# Editing a minibinder against a Holdemanella PH domain-containing protein

The binder covers a surface of helices, loops and a short stretch of strand on a PH domain-containing protein from Holdemanella. Nothing here is measured in the lab: every structure, and every call on an edit's effect, is a computed prediction.

Target sequence, possibly one domain of the protein: MDVVHILEERDVIDINVIAKNTYYFSINNNLSGFITERNTIKYFEYLVAILEPGESIYLPFIDTPGSCYYATQYRIIKCSKKHFGFKFKEWKWNQIKTVNYLKRGFTGTLTLYTVYVEVKIQVCSYKAKFVCNRLNETKKIAK

Starting 64-residue minibinder: MSKYEFLKKPLTDEDIEEIKKEFSDEEKEFLDFVIKAAKGLKRGKKIINIIIGIIKSIRELKKQ

Modelled complex:
Amino acid sequence: MDVVHILEERDVIDINVIAKNTYYFSINNNLSGFITERNTIKYFEYLVAILEPGESIYLPFIDTPGSCYYATQYRIIKCSKKHFGFKFKEWKWNQIKTVNYLKRGFTGTLTLYTVYVEVKIQVCSYKAKFVCNRLNETKKIAK
Amino acid sequence: MSKYEFLKKPLTDEDIEEIKKEFSDEEKEFLDFVIKAAKGLKRGKKIINIIIGIIKSIRELKKQ
């Protein structure tokens, strides 16, 4: 591959255009409680870089502070904002024993019971059960 | 029943066309836009697979 080939890739539609349209499509389909601008626009090109071939996002969701999570067939990925760029954290499904939830008023708490520690994720109360159930469904098919 | 089958493997062009048949007109338009936009990108197939996953997740949420 030479430099001319690389330039041709740069002349194709920017990945950010695809991400922006994905965000608008998601909002227009009432998925706003599960997807933010960061989820679909700012993190999309990093997701394209880090996801394995054939790795699909089964469930995108956000926590109350605004971090974005992506459940795939291999792992749960957390994307957080930093001063410069983004921070990525992951939990592979073989590290997660189970996922539970608890509701208290307006806030729900998801708990990932991992081999090493409990990971607590604060979400809006109305989506805690749904997210928990979808995470456990994803775990059942994960390898 | 097979809502998780797309998570288990990379999708071929034939898989994409079969999945597309079950999509609404709006979903088809969006996927067609993504396919065209991803043409020529180094990771274009990966982008298409990610977008199909998102569309199917939206469909699952809407079934309830």

Each mutant is made from, and compared with, the best design so far, called the baseline. Edited positions are always the binder's, and target residues are identified as such.

## 1. Positions 4 and 33

The edits are Y to I at position 4 and F to S at position 33. Y4, in helix 1, hydrogen-bonds to target Y58 and E137, while F33, in helix 3, rests on target N21. The predicted verdict is neutral, and the starting design stays. The mutant cannot be placed reliably on the target, so its contacts offer no explanation.

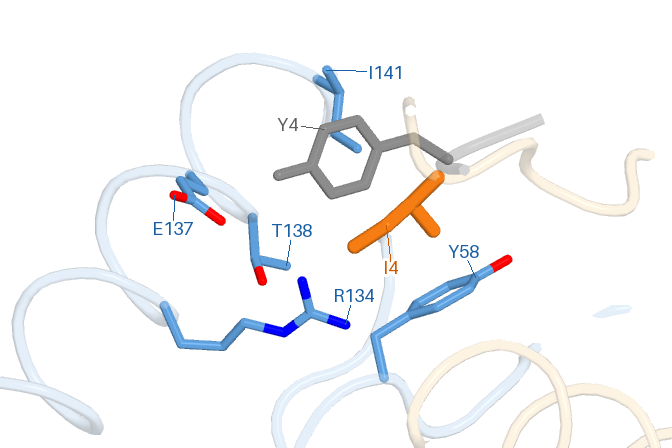
Y to I at position 4, with the old side chain gray, the new one orange, and target residues including Y58, E137 and I141 blue. Throughout, dashed lines are the polar contacts of just the one model drawn; a bond that most other predictions lack is treated as absent in the text.

## 2. Positions 30 and 50

This mutant changes F to A at position 30 and I to V at position 50. F30 lies against target N21, T22 and F25, and I50, in helix 4, against target F44, V48 and L51. Predicted binding worsens, and both edits are dropped. No dependable pose emerges, but both side chains shrink and may bury less nonpolar surface.

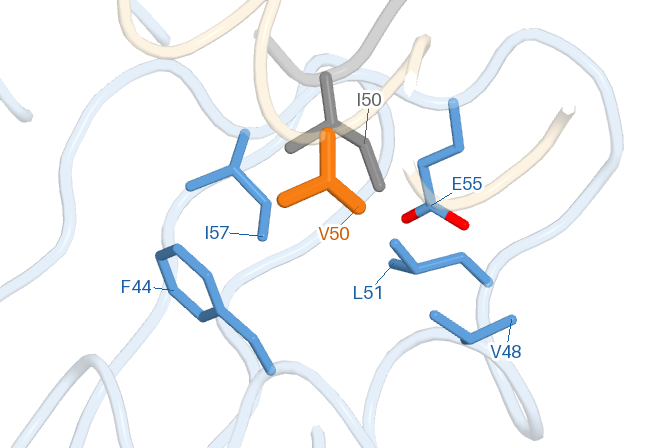
I to V at position 50, beside target F44, V48 and L51.

## 3. Positions 6 and 7

Helix 1 takes F to D at position 6 and L to F at position 7. F6 touches target S56, and L7 meets target S56, Y58, Q73 and I141. For this binder, the pair is computed to be roughly binding-neutral, and the baseline stands. The mutant's placement is too uncertain to interpret.

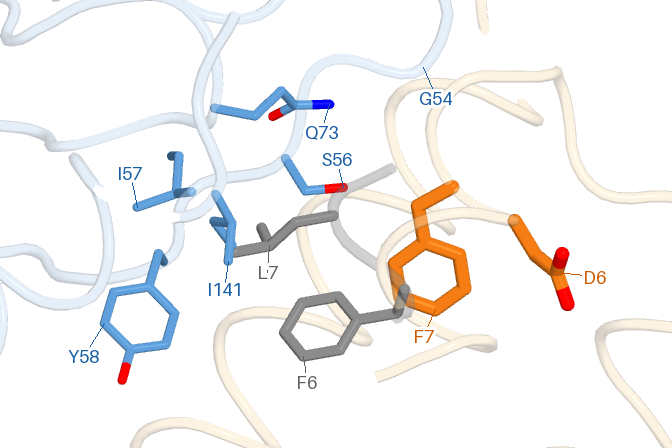
F to D at position 6 and L to F at position 7, overlaid on the earlier pose near target S56, Y58 and Q73.

## 4. Positions 26 and 57

The edits are E to N at position 26 and S to L at position 57. E26, in helix 3, contacts target F25, and S57, in helix 4, hydrogen-bonds to the backbone of target Y58. The modelled outcome is improved engagement, making this the baseline.

N26 only grazes target F25, whereas L57 settles against target L31, L59 and P60. Leucine probably suits that nonpolar patch better than serine, although the two edits are not tested separately.

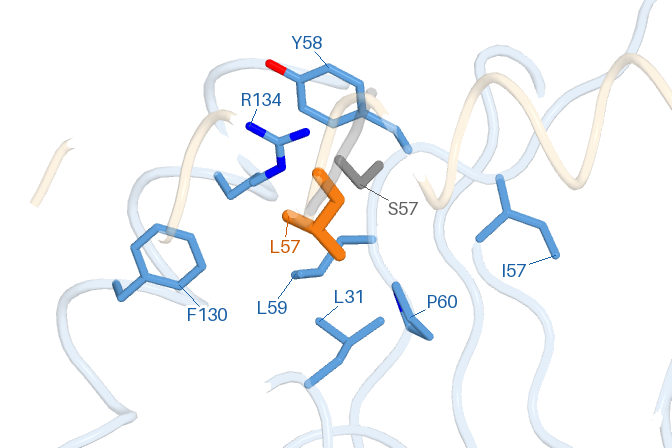
S to L at position 57, with target L31, Y58, L59 and P60.

## 5. Positions 26, 49 and 51

This mutant combines N to S at position 26, N to H at position 49 and I to L at position 51. N26 skims target F25. In helix 4, N49 has a backbone hydrogen bond with target S56, and I51 contacts target T22 and F44. The predicted consequence for complex formation is a large loss, and the edits are discarded. Without a trustworthy pose, the cause remains open.

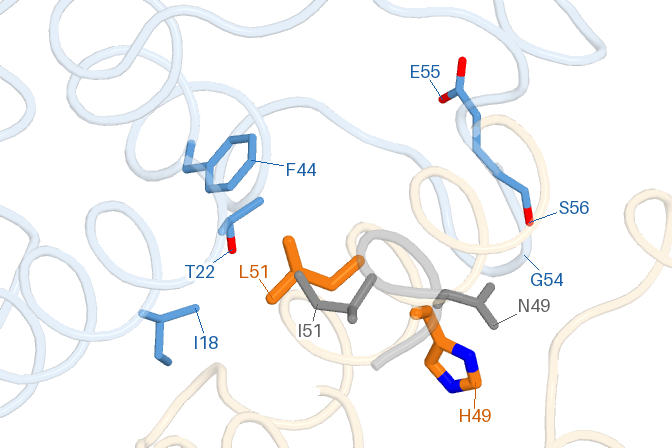
I to L at position 51 and N to H at position 49, near target T22, F44 and S56.

## 6. Positions 58 and 64

The edits are I to F at position 58 and Q to L at position 64. I58, in helix 4, meets target F25, N29 and L31, and the terminal Q64 meets target F130. The computed verdict is a loss, so neither is kept.

L64 retains its partner. F58 reaches target S26 and I35 but leaves target N29, while binder I47, I50 and L57 each give up a contact. The bulky ring may shift how the helix sits.

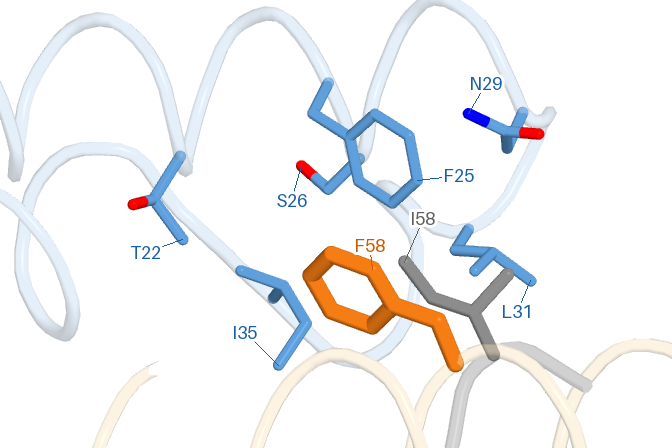
I to F at position 58, among target F25, S26, N29, L31 and I35.

## 7. Positions 26 and 50

This mutant carries N to I at position 26 and I to S at position 50. N26 brushes target F25, while I50 sits against target F44, L51 and I57. Predicted binding worsens sharply, and the baseline is retained. The pose is unresolved, but a small polar serine would plausibly cover that hydrophobic cluster poorly.

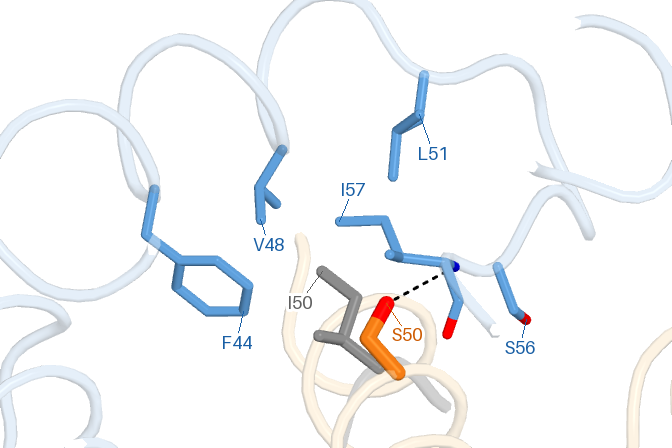
I to S at position 50, facing target F44, L51 and I57.

## 8. Positions 4 and 54

The edits are Y to R at position 4 and I to L at position 54. Y4 contacts target Y58 and I141, and I54, in helix 4, scarcely reaches target T22, S26 and L31. The pair is predicted to be about binding-neutral and is not adopted.

R4 finds no lasting partner, L54 meets target L31, and binder N49 gains hydrogen bonds to target E55 and S56. Gains and losses may cancel.

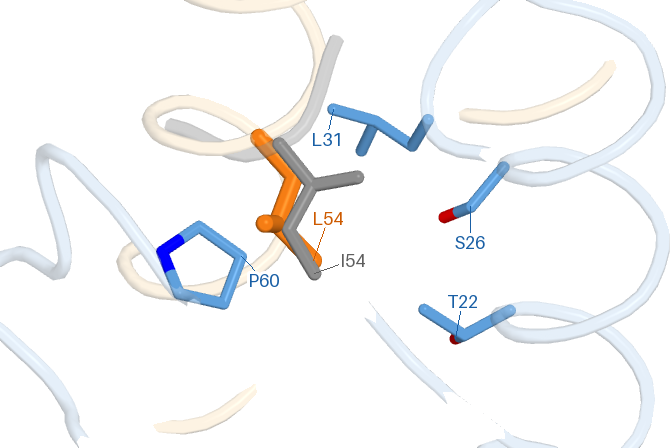
I to L at position 54, near target T22, S26 and L31.

## 9. Positions 47 and 57

Helix 4 takes I to Y at position 47 and L to M at position 57. I47 nestles among target I15, I18, F44 and V48, and L57 covers target L31, L59 and P60. The modelled outcome for engagement is a large loss, and both edits are dropped. No reliable pose results. Tyrosine may be too large for its site, or flexible methionine may fit less snugly.

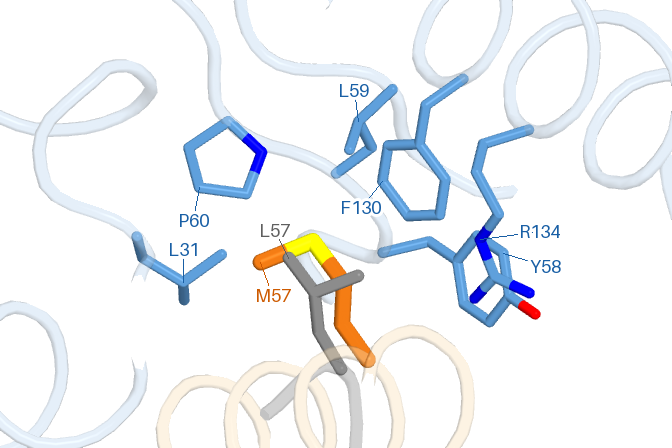
L to M at position 57, beside target L31, L59 and P60.

## 10. Positions 30 and 33

Helix 3 takes F to L at both positions 30 and 33. Both rings touch target N21, and F30 also meets target T22 and F25. Predicted complex formation suffers greatly, so the phenylalanines stay. The new contacts are uncertain, but leucine may lack the broad, flat face needed at one or both sites.

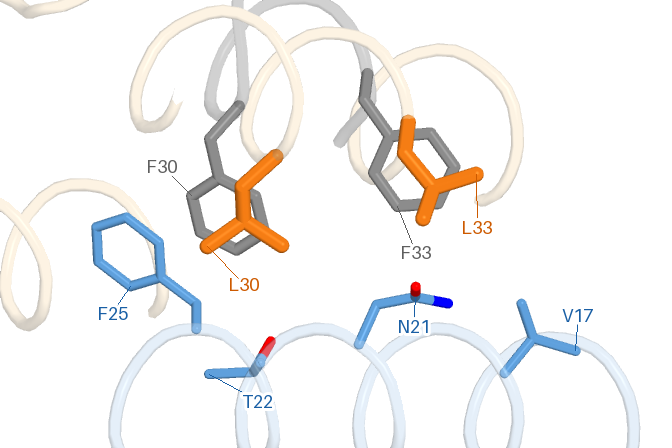
F to L at positions 30 and 33, with target V17, N21, T22 and F25.

## 11. Positions 58 and 61

The edits, both in helix 4, are I to V at position 58 and L to V at position 61. I58 contacts target F25, N29 and L31, and L61 contacts target F34 and F130. The predicted verdict is a gain, and both valines join the baseline.

V58 keeps the same partners and V61 moves onto target L31. Binder I54 and I55 now reach target T22 and F25, respectively, suggesting that smaller side chains let the helix settle closer.

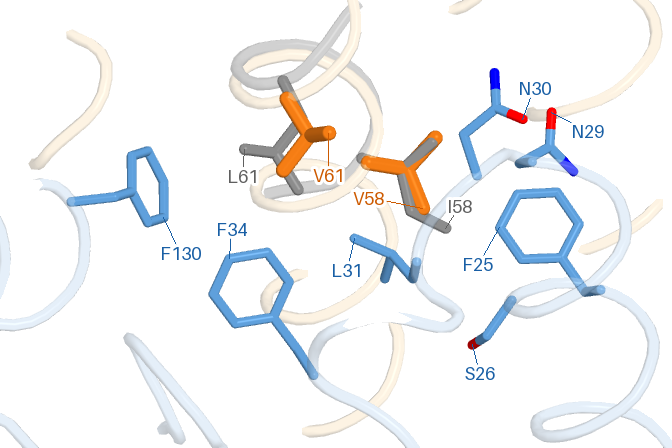
I to V at position 58 and L to V at position 61, near target F25, N29, L31 and F130.

## 12. Positions 6 and 49

This mutant changes F to L at position 6 and N to Q at position 49. F6 rests on target S56, and N49 lightly touches target G54 and S56. Predicted binding improves, and both edits are carried forward.

L6 has no consistent contact, but Q49 hydrogen-bonds to target S56 and the backbone of target G54. Binder Y4, L7 and K8 also gain hydrogen bonds. Glutamine's extra reach may suit this target loop, and removing the ring may free helix 1 to adjust.

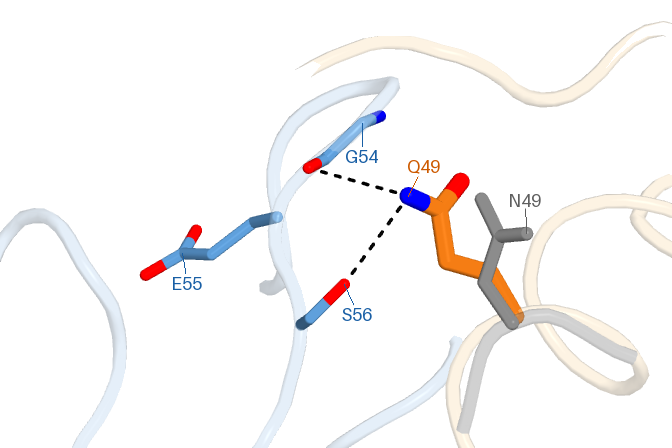
N to Q at position 49, beside target G54, E55 and S56.

## 13. Positions 4 and 59

The edits are Y to G at position 4 and R to Q at position 59. Y4 lies on target Y58 and I141 and hydrogen-bonds to target R134, while R59, in helix 4, has no regular partner. For this binder, the pair is predicted to help binding and enters the baseline.

G4 and binder K8 form backbone hydrogen bonds with target Y58 and Q73, respectively, although binder E60 loses its salt bridge to target R134. Q59 remains unengaged. Losing the ring may let the helix 1 backbone approach more closely.

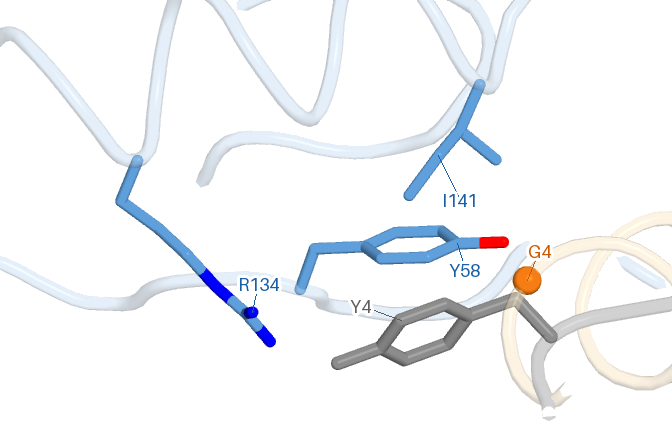
Y to G at position 4, with target Y58, R134 and I141.

## 14. Positions 9, 39 and 54

This mutant combines K to Q at position 9, K to H at position 39 and I to N at position 54. Of the two loop lysines, K9 grazes target G54 and K39 has no stable contact. I54 skims target T22, S26, L31 and I57. Modelled engagement falls steeply, and the edits are discarded.

The loop positions behave as before. N54 hydrogen-bonds to target S26, but binder L7, N26 and I50 lose contacts. That bond may not repay the cost of burying an amide in partly nonpolar surroundings.

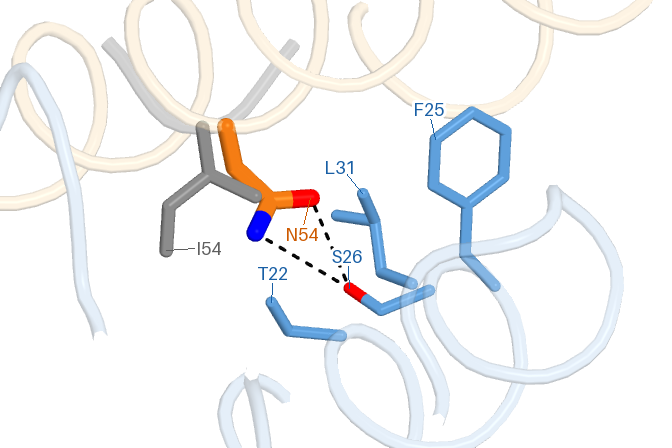
I to N at position 54, near target T22, S26 and L31.

## 15. Positions 36 and 41

The edits are K to R at position 36 and L to F at position 41. K36, in helix 3, has no settled partner, and the loop residue L41 just reaches target I13 and I18. The predicted consequence for complex formation is a loss, leaving the baseline unchanged.

R36 stays unengaged and F41 meets target I15, but binder I51 parts from target F44. The ring may gain an edge contact at the expense of central packing.

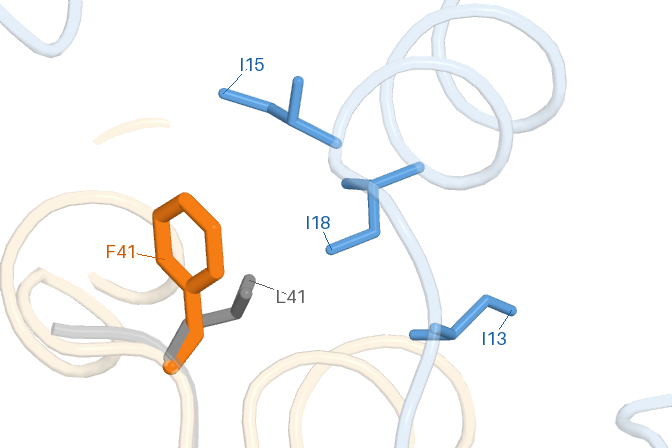
L to F at position 41, beside target I13, I15 and I18.

## 16. Positions 23, 43 and 56

This mutant carries F to L at position 23, R to L at position 43 and K to L at position 56. Only R43, in a loop, consistently touches the target, at its V48. The computed verdict is a gain, and all three leucines are kept.

L43 also rests on target V48, and the other two remain unengaged. A nonpolar side chain may suit that valine better, but the contacts do not clearly explain the gain.

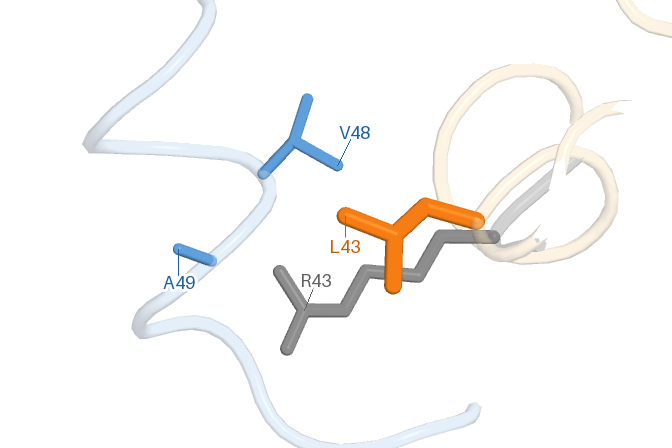
R to L at position 43, with target V48 and A49.

## 17. Positions 27 and 55

The edits are E to L at position 27, in helix 3, and I to Q at position 55, in helix 4. Both original residues lie against target F25. Predicted binding worsens greatly, and neither edit is kept. The mutant has no dependable pose, though disturbed packing around that ring is a plausible cause.

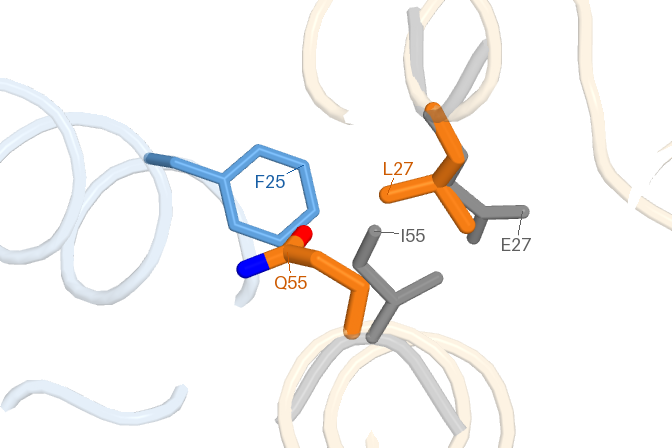
E to L at position 27 and I to Q at position 55, overlaid on the earlier pose beside target F25.

## 18. Positions 27, 47 and 49

This mutant combines E to D at position 27, I to V at position 47 and Q to M at position 49. E27 touches target F25, I47 meets target I18, F44 and V48, and Q49 hydrogen-bonds to target G54 and S56. The combination is predicted to hinder binding severely, and the baseline stands. Its placement is uncertain, but two shortened side chains and the loss of glutamine's amide could each contribute.

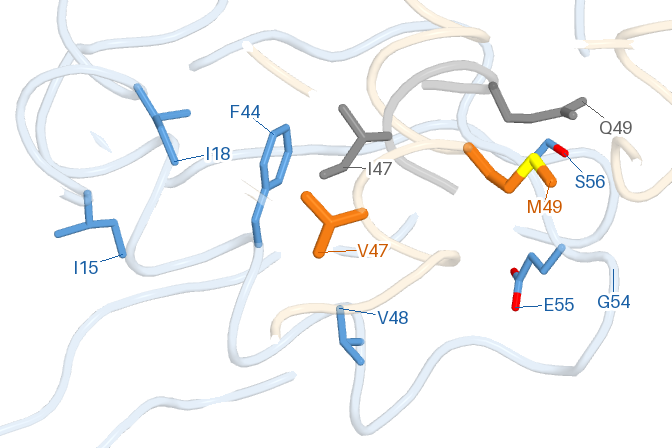
I to V at position 47 and Q to M at position 49, near target I18, F44, V48, G54 and S56.

## What the predictions favor

The best design is mutant 16, which also carries the edits of mutants 4, 11, 12 and 13. Its interface is modelled with confidence, and its predicted binding is far better than the starting design's.

Final sequence: MSKGELLKKPLTDEDIEEIKKELSDNEKEFLDFVIKAAKGLKLGKKIIQIIIGIILLVQEVKKQ

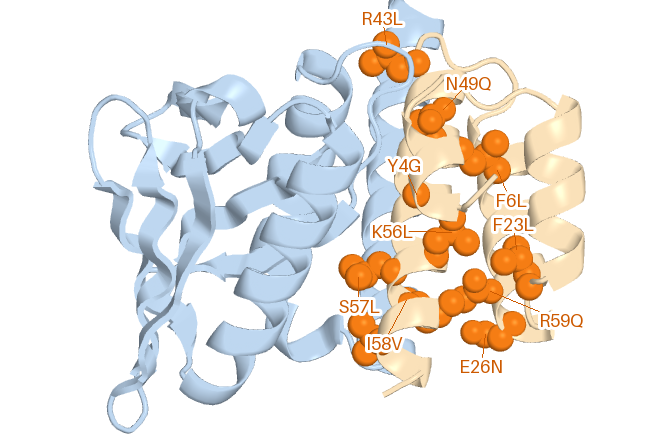
The final complex, with the target pale blue, the binder pale orange and side chains that differ from the start as orange spheres.

Because every mutant combines edits, preferences at single positions are inferences. The predictions favor a closely fitted aliphatic face on binder helix 4. Isoleucines at 47, 50 and 51 cover the region around target F44 and V48, leucine at 57 covers target L31, L59 and P60, and compact valines at 58 and 61 meet target L31. Target F25 is surrounded by binder E27, F30, I55 and V58, while the rings of binder F30 and F33 lie on target N21.

At the edges, the predictions favor hydrogen bonds: glutamine at 49 reaches target G54 and S56, and helix 1, with glycine at 4, offers its backbone to target S56, Y58 and Q73. Leucine at 43 suits target V48.

The changes to avoid are those that accompany predicted losses: aromatic rings at 41, 47 or 58, polar side chains at 50, 54 or 55, and smaller ones at 30, 47 or 50. A new contact is not enough in itself, since several appear in mutants that lose packing elsewhere and are predicted to bind less well.